User: The target is an acyl carrier protein from Streptomyces: MSAQDLDPRTLDAMVKEILALRLRVAPDQLSDAFTLEDLGMDSLLLAESLTALETRFDVVIDPVRFAERLTPSLSLGALISELAAQIGAAR

The starting antibody Fv, with heavy (HC) and light (LC) chains each numbered sequentially, is: VH: EVQLVQSGAEVKKPGASVKVSCKASGYTITNYAMHWVRQAPGQGLEWIGGIIPYLGATVYRRKFQGRVTMTADTSTSTVYMELSSLRSEDTAVYYCAREYSGRSFDVWGQGTLVTVSS VL: DVQVTQSPSSLSASVGDRVTITCRSSQSLKRPLRKAGVSWYLHKPGKAPQLLIYEASSRASGVPDRFSGSGSGTDFTLTISSLQPEDFATYYCMQLRFFSNTFGQGTKVEIK

In silico complex, binder last:
Amino acid sequence: MSAQDLDPRTLDAMVKEILALRLRVAPDQLSDAFTLEDLGMDSLLLAESLTALETRFDVVIDPVRFAERLTPSLSLGALISELAAQIGAAR
Amino acid sequence: EVQLVQSGAEVKKPGASVKVSCKASGYTITNYAMHWVRQAPGQGLEWIGGIIPYLGATVYRRKFQGRVTMTADTSTSTVYMELSSLRSEDTAVYYCAREYSGRSFDVWGQGTLVTVSS
Amino acid sequence: DVQVTQSPSSLSASVGDRVTITCRSSQSLKRPLRKAGVSWYLHKPGKAPQLLIYEASSRASGVPDRFSGSGSGTDFTLTISSLQPEDFATYYCMQLRFFSNTFGQGTKVEIK
């Protein structure tokens, strides 16, 4: 395990890069202020993204912990922070 | 190939509950939202809510909040919608529909007529 | 909440006619990186609805070329270039938000 896996800002960037791949955009086209509605997030994209993160980091992500916060107005930044927090804690 | 098969018609009295099933085949339901839509006689299509089985997440239209429950059983590939405290205006054909890429409902069940007689 | 209103509520047409149905949303549906989440459905009595158009302009698999969708922002259009006997039905637009979906009231296309 590299020191990068423990750095919160590096982990947030890795999560953002994986999400950008699933959204089929370059990471620099994403604003953390974009909402899930702005991104056109759907259930398949979200499920594929969570699976990709679980595989990449060898962790289990618990979607129940944030399911009630999954609204059209949720920001990308808030989503990234939740995912990175779960990944960091599970390691 | 992809099919959604719903349970049969129901006749209910006001105040009762109904639970409609939607059995999926030809795909893995875990990763796809399932939505419920109804059409009352002489009315248009009305979205009720949806469930993402992987997330255990449900979202209900406000007018149904507190009366509707959606669940999924991934082992049987079946999604359920239960509507309680039935009223005569709940008489409708109820459809399940799969959400696919592009946020469209690409596969629909055959419909389940629920009749509430007062 | 976003509301969508279809126009007209009904119309009479003959086989071979060009038919245009509009759907107007109460708020802009523009997205910074994706096409608007508007879809169109065909519905006949006793049958399940059928997807025609998704993402405002993309034709669903198996849908004939005579069906096309267009529009952006608040105004969206379904066009049937040459109406066929099987096209007499009720048509619905639906706006798509993350778990906040709204159907238009429908447009009934009847034989003249």

Expert: All structures and binding effects here are computed, not measured.

User: HC Y54 rests against target A47 and L50 and hydrogen-bonds to E54. Give me a call on HC Y54→L: keep, cut, or indifferent?

Expert: Keep; predicted binding improves, and this becomes the parent sequence. Leucine gives up the hydrogen bond and settles against target L46, A47 and P63, a nonpolar patch that may suit a compact aliphatic side chain. Nearby contacts rearrange: HC N31 gains backbone hydrogen bonds with target S43 and L44, and HC Y100 meets L44, while HC A33 and I52 release target S43 and HC R103 releases target M41.

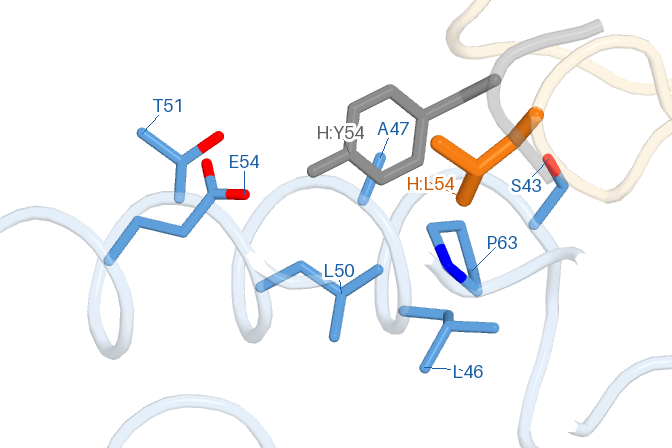
HC Y54→L, with the old side chain gray, the new one orange, and target residues including L46, A47, L50, E54 and P63 blue. Here and below, any dashes link polar atoms that lie close in one sampled model; only those that persist from model to model count as bonds in the text.

User: HC L54 now occupies that patch, and LC R34 touches target L39 and hydrogen-bonds to its backbone. Is HC L54→I/LC R34→Q an upgrade?

Expert: No, a large predicted downgrade. The variant has no reliable bound arrangement. Isoleucine's branching may fit poorly, or glutamine may lack arginine's reach and charge, but this round cannot separate the two.

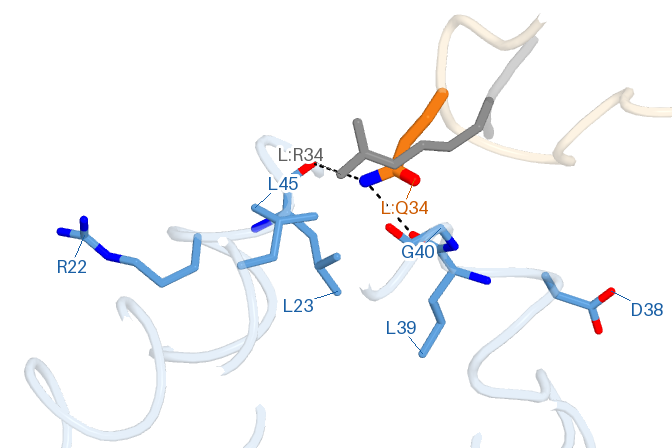
LC R34→Q beside target L23, D38, L39 and G40.

User: LC P32 lies against target F34 and D38. Is LC P32→N likely to harm binding?

Expert: Yes, it is predicted to be very harmful. The antibody cannot be placed with confidence, so there are no new contacts to read. A short polar side chain may be a poor partner for the target's F34 ring.

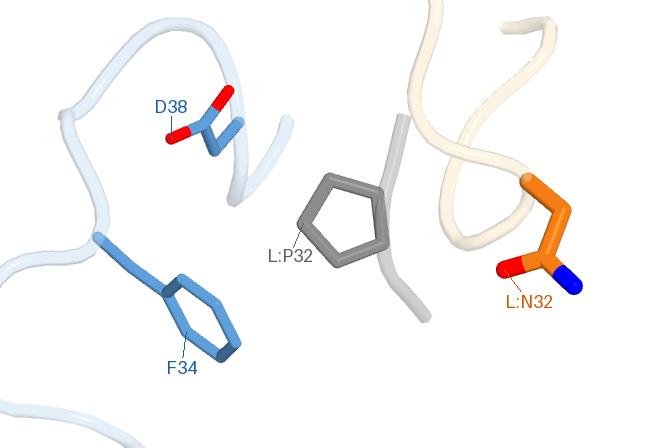
LC P32→N overlaid on the parent's pose, beside target F34 and D38.

User: LC N101, in CDR-L3, makes no lasting target contact. Compare LC N101→A with the parent sequence: which binds more tightly?

Expert: The variant, by prediction, so it is carried forward. Alanine makes no lasting contact either, and LC R34 stops leaning on target L39. The contacts do not explain the gain.

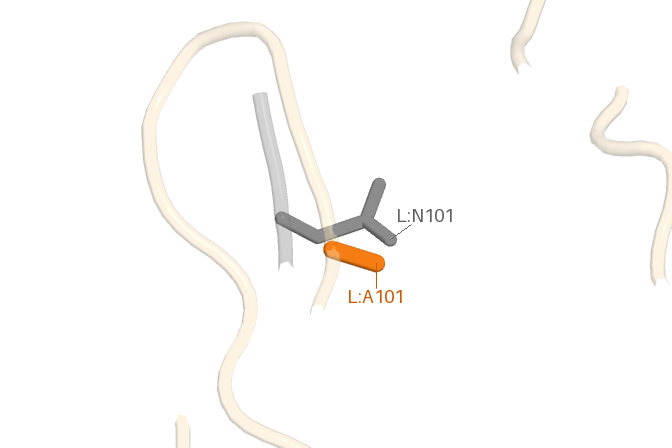
LC N101→A, with no target residue close enough to draw.

User: LC L33 sits against target Q29 and F34. Is LC L33→N tolerated without loss of affinity?

Expert: No, predicted affinity drops, and leucine stays. Asparagine hydrogen-bonds to the backbone of target L23 and L39 and touches V25 and L39, but leaves F34. Those bonds probably fail to repay the cost of stripping water from an amide in such greasy surroundings.

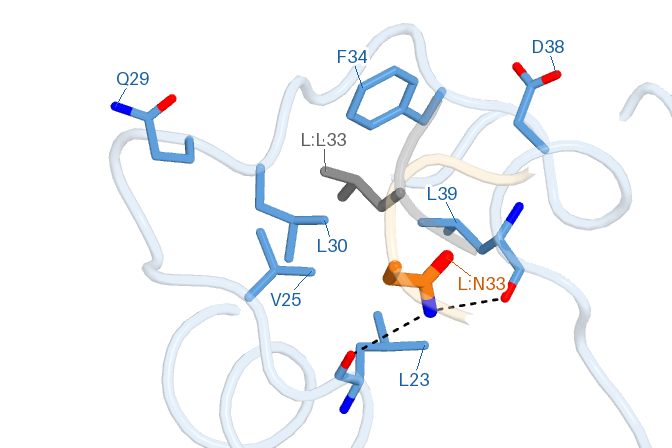
LC L33→N among target L23, V25, Q29, F34 and L39.

User: LC L33 keeps those neighbors, while LC F98 nestles among target L36, L70, T71 and P72, with a backbone hydrogen bond to E37. Does LC L33→S/LC F98→L outperform the parent sequence?

Expert: No, it is predicted to underperform badly. Serine only grazes target V25 and L39, and leucine meets L36 and D42 while losing L70 through P72. Two hydrophobic contacts appear weakened at once, so neither substitution takes all the blame.

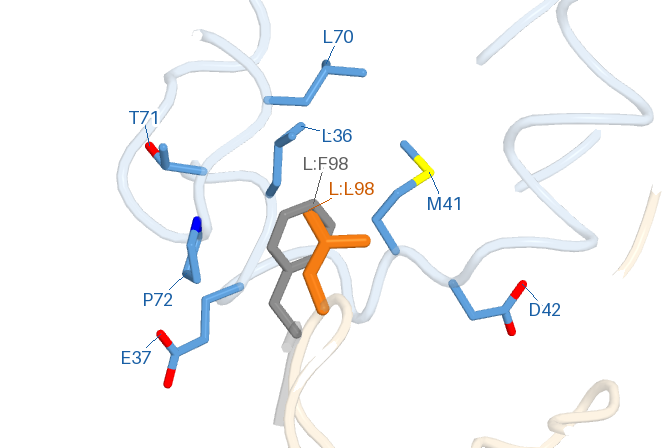
LC F98→L near target L36, D42, L70, T71 and P72.

User: HC E99 lies near target D42, which is also negative. What is your call on HC E99→N?

Expert: Cut; modelled binding worsens. Asparagine removes the like-charge pairing but finds no stable partner on the target. HC L55 gains target L46 and LC R34 gains target G40, while LC F98 loses its bond to target E37. These shifts offer no clear explanation; the glutamate may help organize the antibody's own loops.

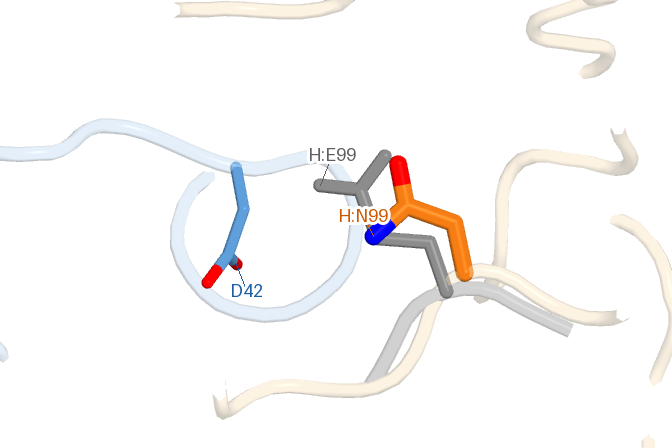
HC E99→N beside target D42.

User: LC F99 touches target P72. Is LC F99→I an upgrade?

Expert: No, more of a predicted sidegrade, so the parent sequence stands. Isoleucine has no persistent target contact, and HC Y100 slips off target L44. Both lost contacts seem dispensable in this setting.

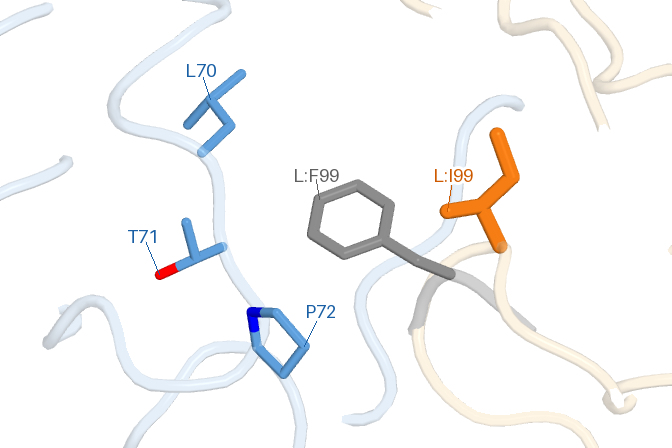
LC F99→I near target L70, T71 and P72.

User: Neither HC R103 nor HC S104 consistently touches the target now. Is HC R103→T/HC S104→E likely to be harmful?

Expert: No, it is predicted to be beneficial, and both substitutions join the parent sequence. Neither new residue holds the target, but LC R34 gains a salt bridge to target D42 and a hydrogen bond to the G40 backbone. HC E99 no longer crowds D42, and HC L55 reaches target L46, though LC R97 and F98 lose some contact with target E37. Making CDR-H3 more negative may help position LC R34, but the credit belongs to the pair.

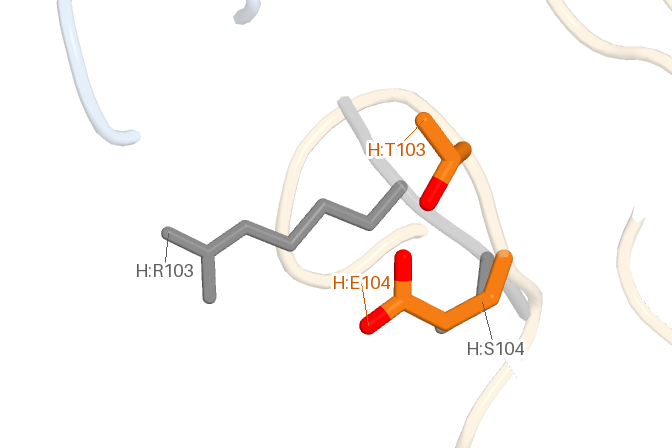
HC R103→T/HC S104→E, with no target residue close enough to draw.

User: HC Y100 leans on target L44. Which binds more tightly, HC Y100→H or the parent sequence?

Expert: Neither; their predicted binding looks equivalent, and tyrosine stays. Histidine merely brushes target L44, again suggesting that this contact contributes little.

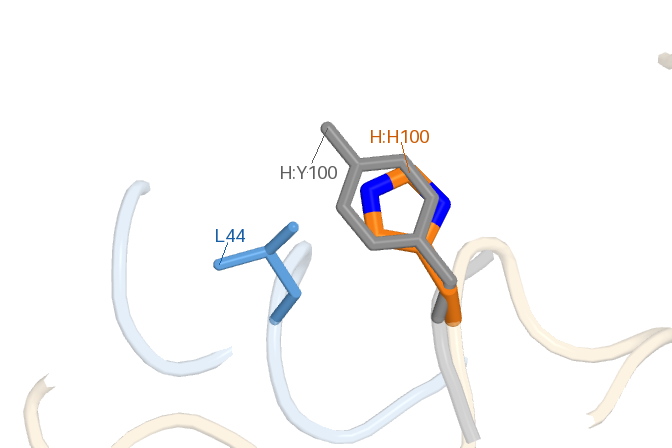
HC Y100→H beside target L44.

User: HC Y100 still meets target L44, and LC F98 meets target L36, L70, T71 and P72. Is HC Y100→W/LC F98→L tolerated?

Expert: No, computed affinity falls. Tryptophan keeps target L44, while leucine touches L36, M41 and P72 but misses L70 and T71. Losing the LC phenyl ring is a plausible cause, although this round does not isolate it.

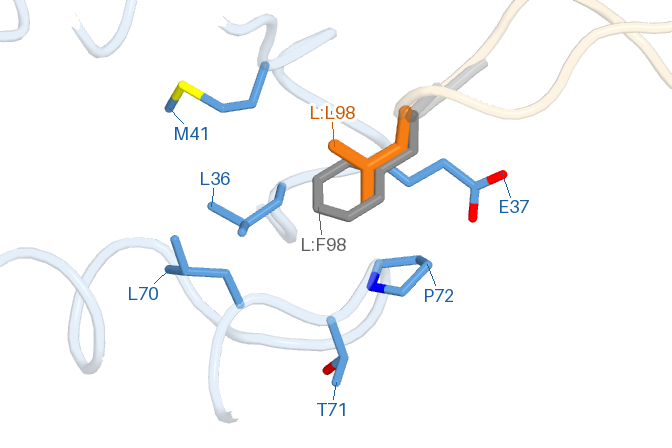
LC F98→L among target L36, M41, L70, T71 and P72.

User: LC R31 rests on target G40, and LC F98 fills the same pocket as before. Does LC R31→H/LC F98→Y outperform the parent sequence?

Expert: No, it underperforms by a wide margin in the prediction. Histidine only skims target E37, D38 and G40. Tyrosine keeps target L36, T71 and P72 and hydrogen-bonds to the L70 backbone. Elsewhere, HC Y100 loses target L44 and LC R34 loses target L23. The shorter histidine, a hydroxyl in a largely nonpolar pocket, or both could be responsible.

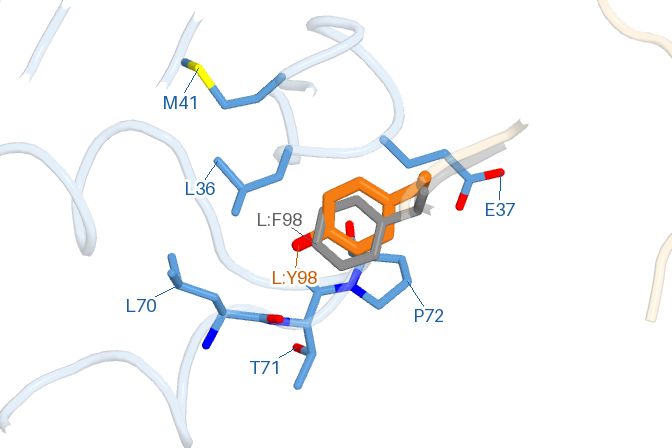
LC F98→Y among target L36, L70, T71 and P72.

User: LC F99 now lies against target D42 and S43. Keep, cut, or indifferent on LC F99→N?

Expert: Cut; predicted binding worsens sharply, and no dependable bound structure emerges. Since isoleucine is tolerated in an earlier parent sequence, this position may need hydrophobic bulk, perhaps to support the loop, more than it needs a ring.

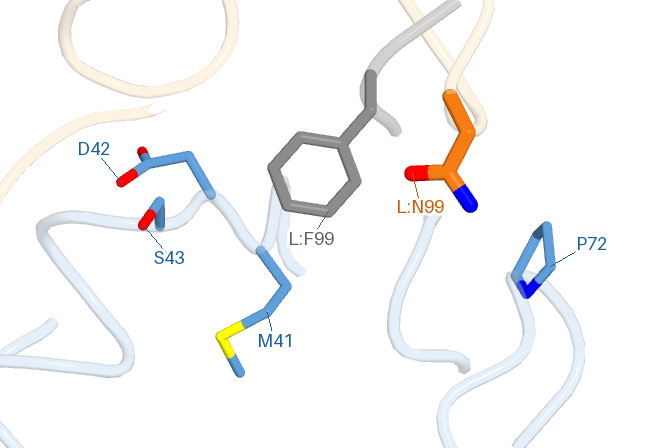
LC F99→N overlaid on the parent's pose, near target M41, D42, S43 and P72.

User: LC P32 still contacts target F34 and D38. Is LC P32→R an upgrade?

Expert: No, a sidegrade in modelled binding, so proline stays. Arginine keeps both contacts, adds target L39 and forms a backbone-to-backbone hydrogen bond with D38. Proline's rigidity therefore seems unnecessary. Arginine's long aliphatic stem may supply nonpolar surface that asparagine cannot.

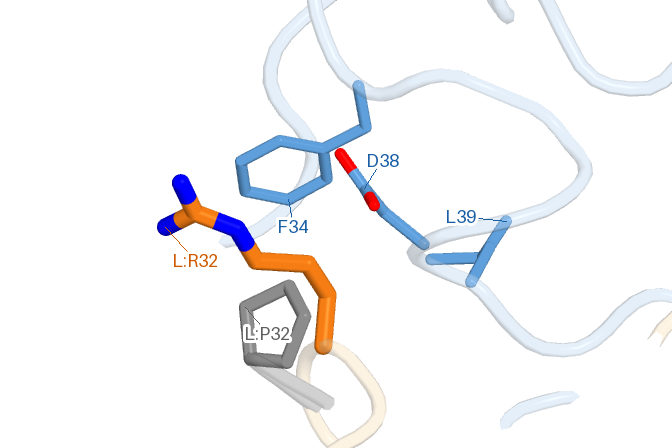
LC P32→R beside target F34, D38 and L39.

User: LC F98 spans target L36, L70, T71 and P72. Is LC F98→V alone likely to be harmful?

Expert: Yes, it is predicted to weaken binding, so phenylalanine stays. Valine touches only target E37 and P72 and is probably too short to fill the pocket.

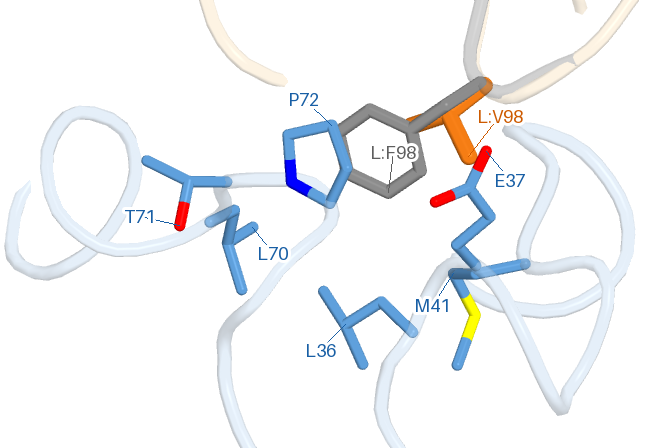
LC F98→V among target L36, E37, L70, T71 and P72.

User: Which variant ranks highest overall?

Expert: The one carrying HC Y54→L/HC R103→T/HC S104→E/LC N101→A, predicted to bind far better than the start, with a confidently modelled interface: VH: EVQLVQSGAEVKKPGASVKVSCKASGYTITNYAMHWVRQAPGQGLEWIGGIIPLLGATVYRRKFQGRVTMTADTSTSTVYMELSSLRSEDTAVYYCAREYSGTEFDVWGQGTLVTVSS VL: DVQVTQSPSSLSASVGDRVTITCRSSQSLKRPLRKAGVSWYLHKPGKAPQLLIYEASSRASGVPDRFSGSGSGTDFTLTISSLQPEDFATYYCMQLRFFSATFGQGTKVEIK

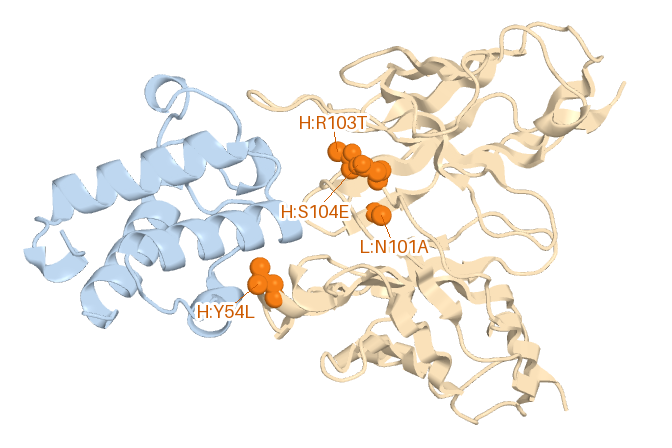
The final complex, with the target pale blue, the binder pale orange, and side chains that differ from the start as orange spheres.

User: What does this target want from a binder?

Expert: The predictions favor nonpolar side chains on three patches. HC L54 and L55 cover the surface around target L46, P63 and L70. LC P32 and L33 cover target F34, with arginine an acceptable alternative at LC 32. LC F98 reaches from target L36 to P72, and every variant replacing it ranks lower.

Polar contacts frame these patches in the model: LC R34 and R97 form salt bridges with target D42 and E37, respectively, and HC N31 makes backbone hydrogen bonds with target S43 and L44. Away from direct contact, the predictions favor HC E99, the HC T103 and E104 pair, and LC A101. They also favor hydrophobic bulk at LC 99, while HC 100 accepts tyrosine or histidine.

They disfavor asparagine at LC 32, 33 or 99, a smaller side chain at LC 98, and giving up hydrophobic contact merely to add hydrogen bonds.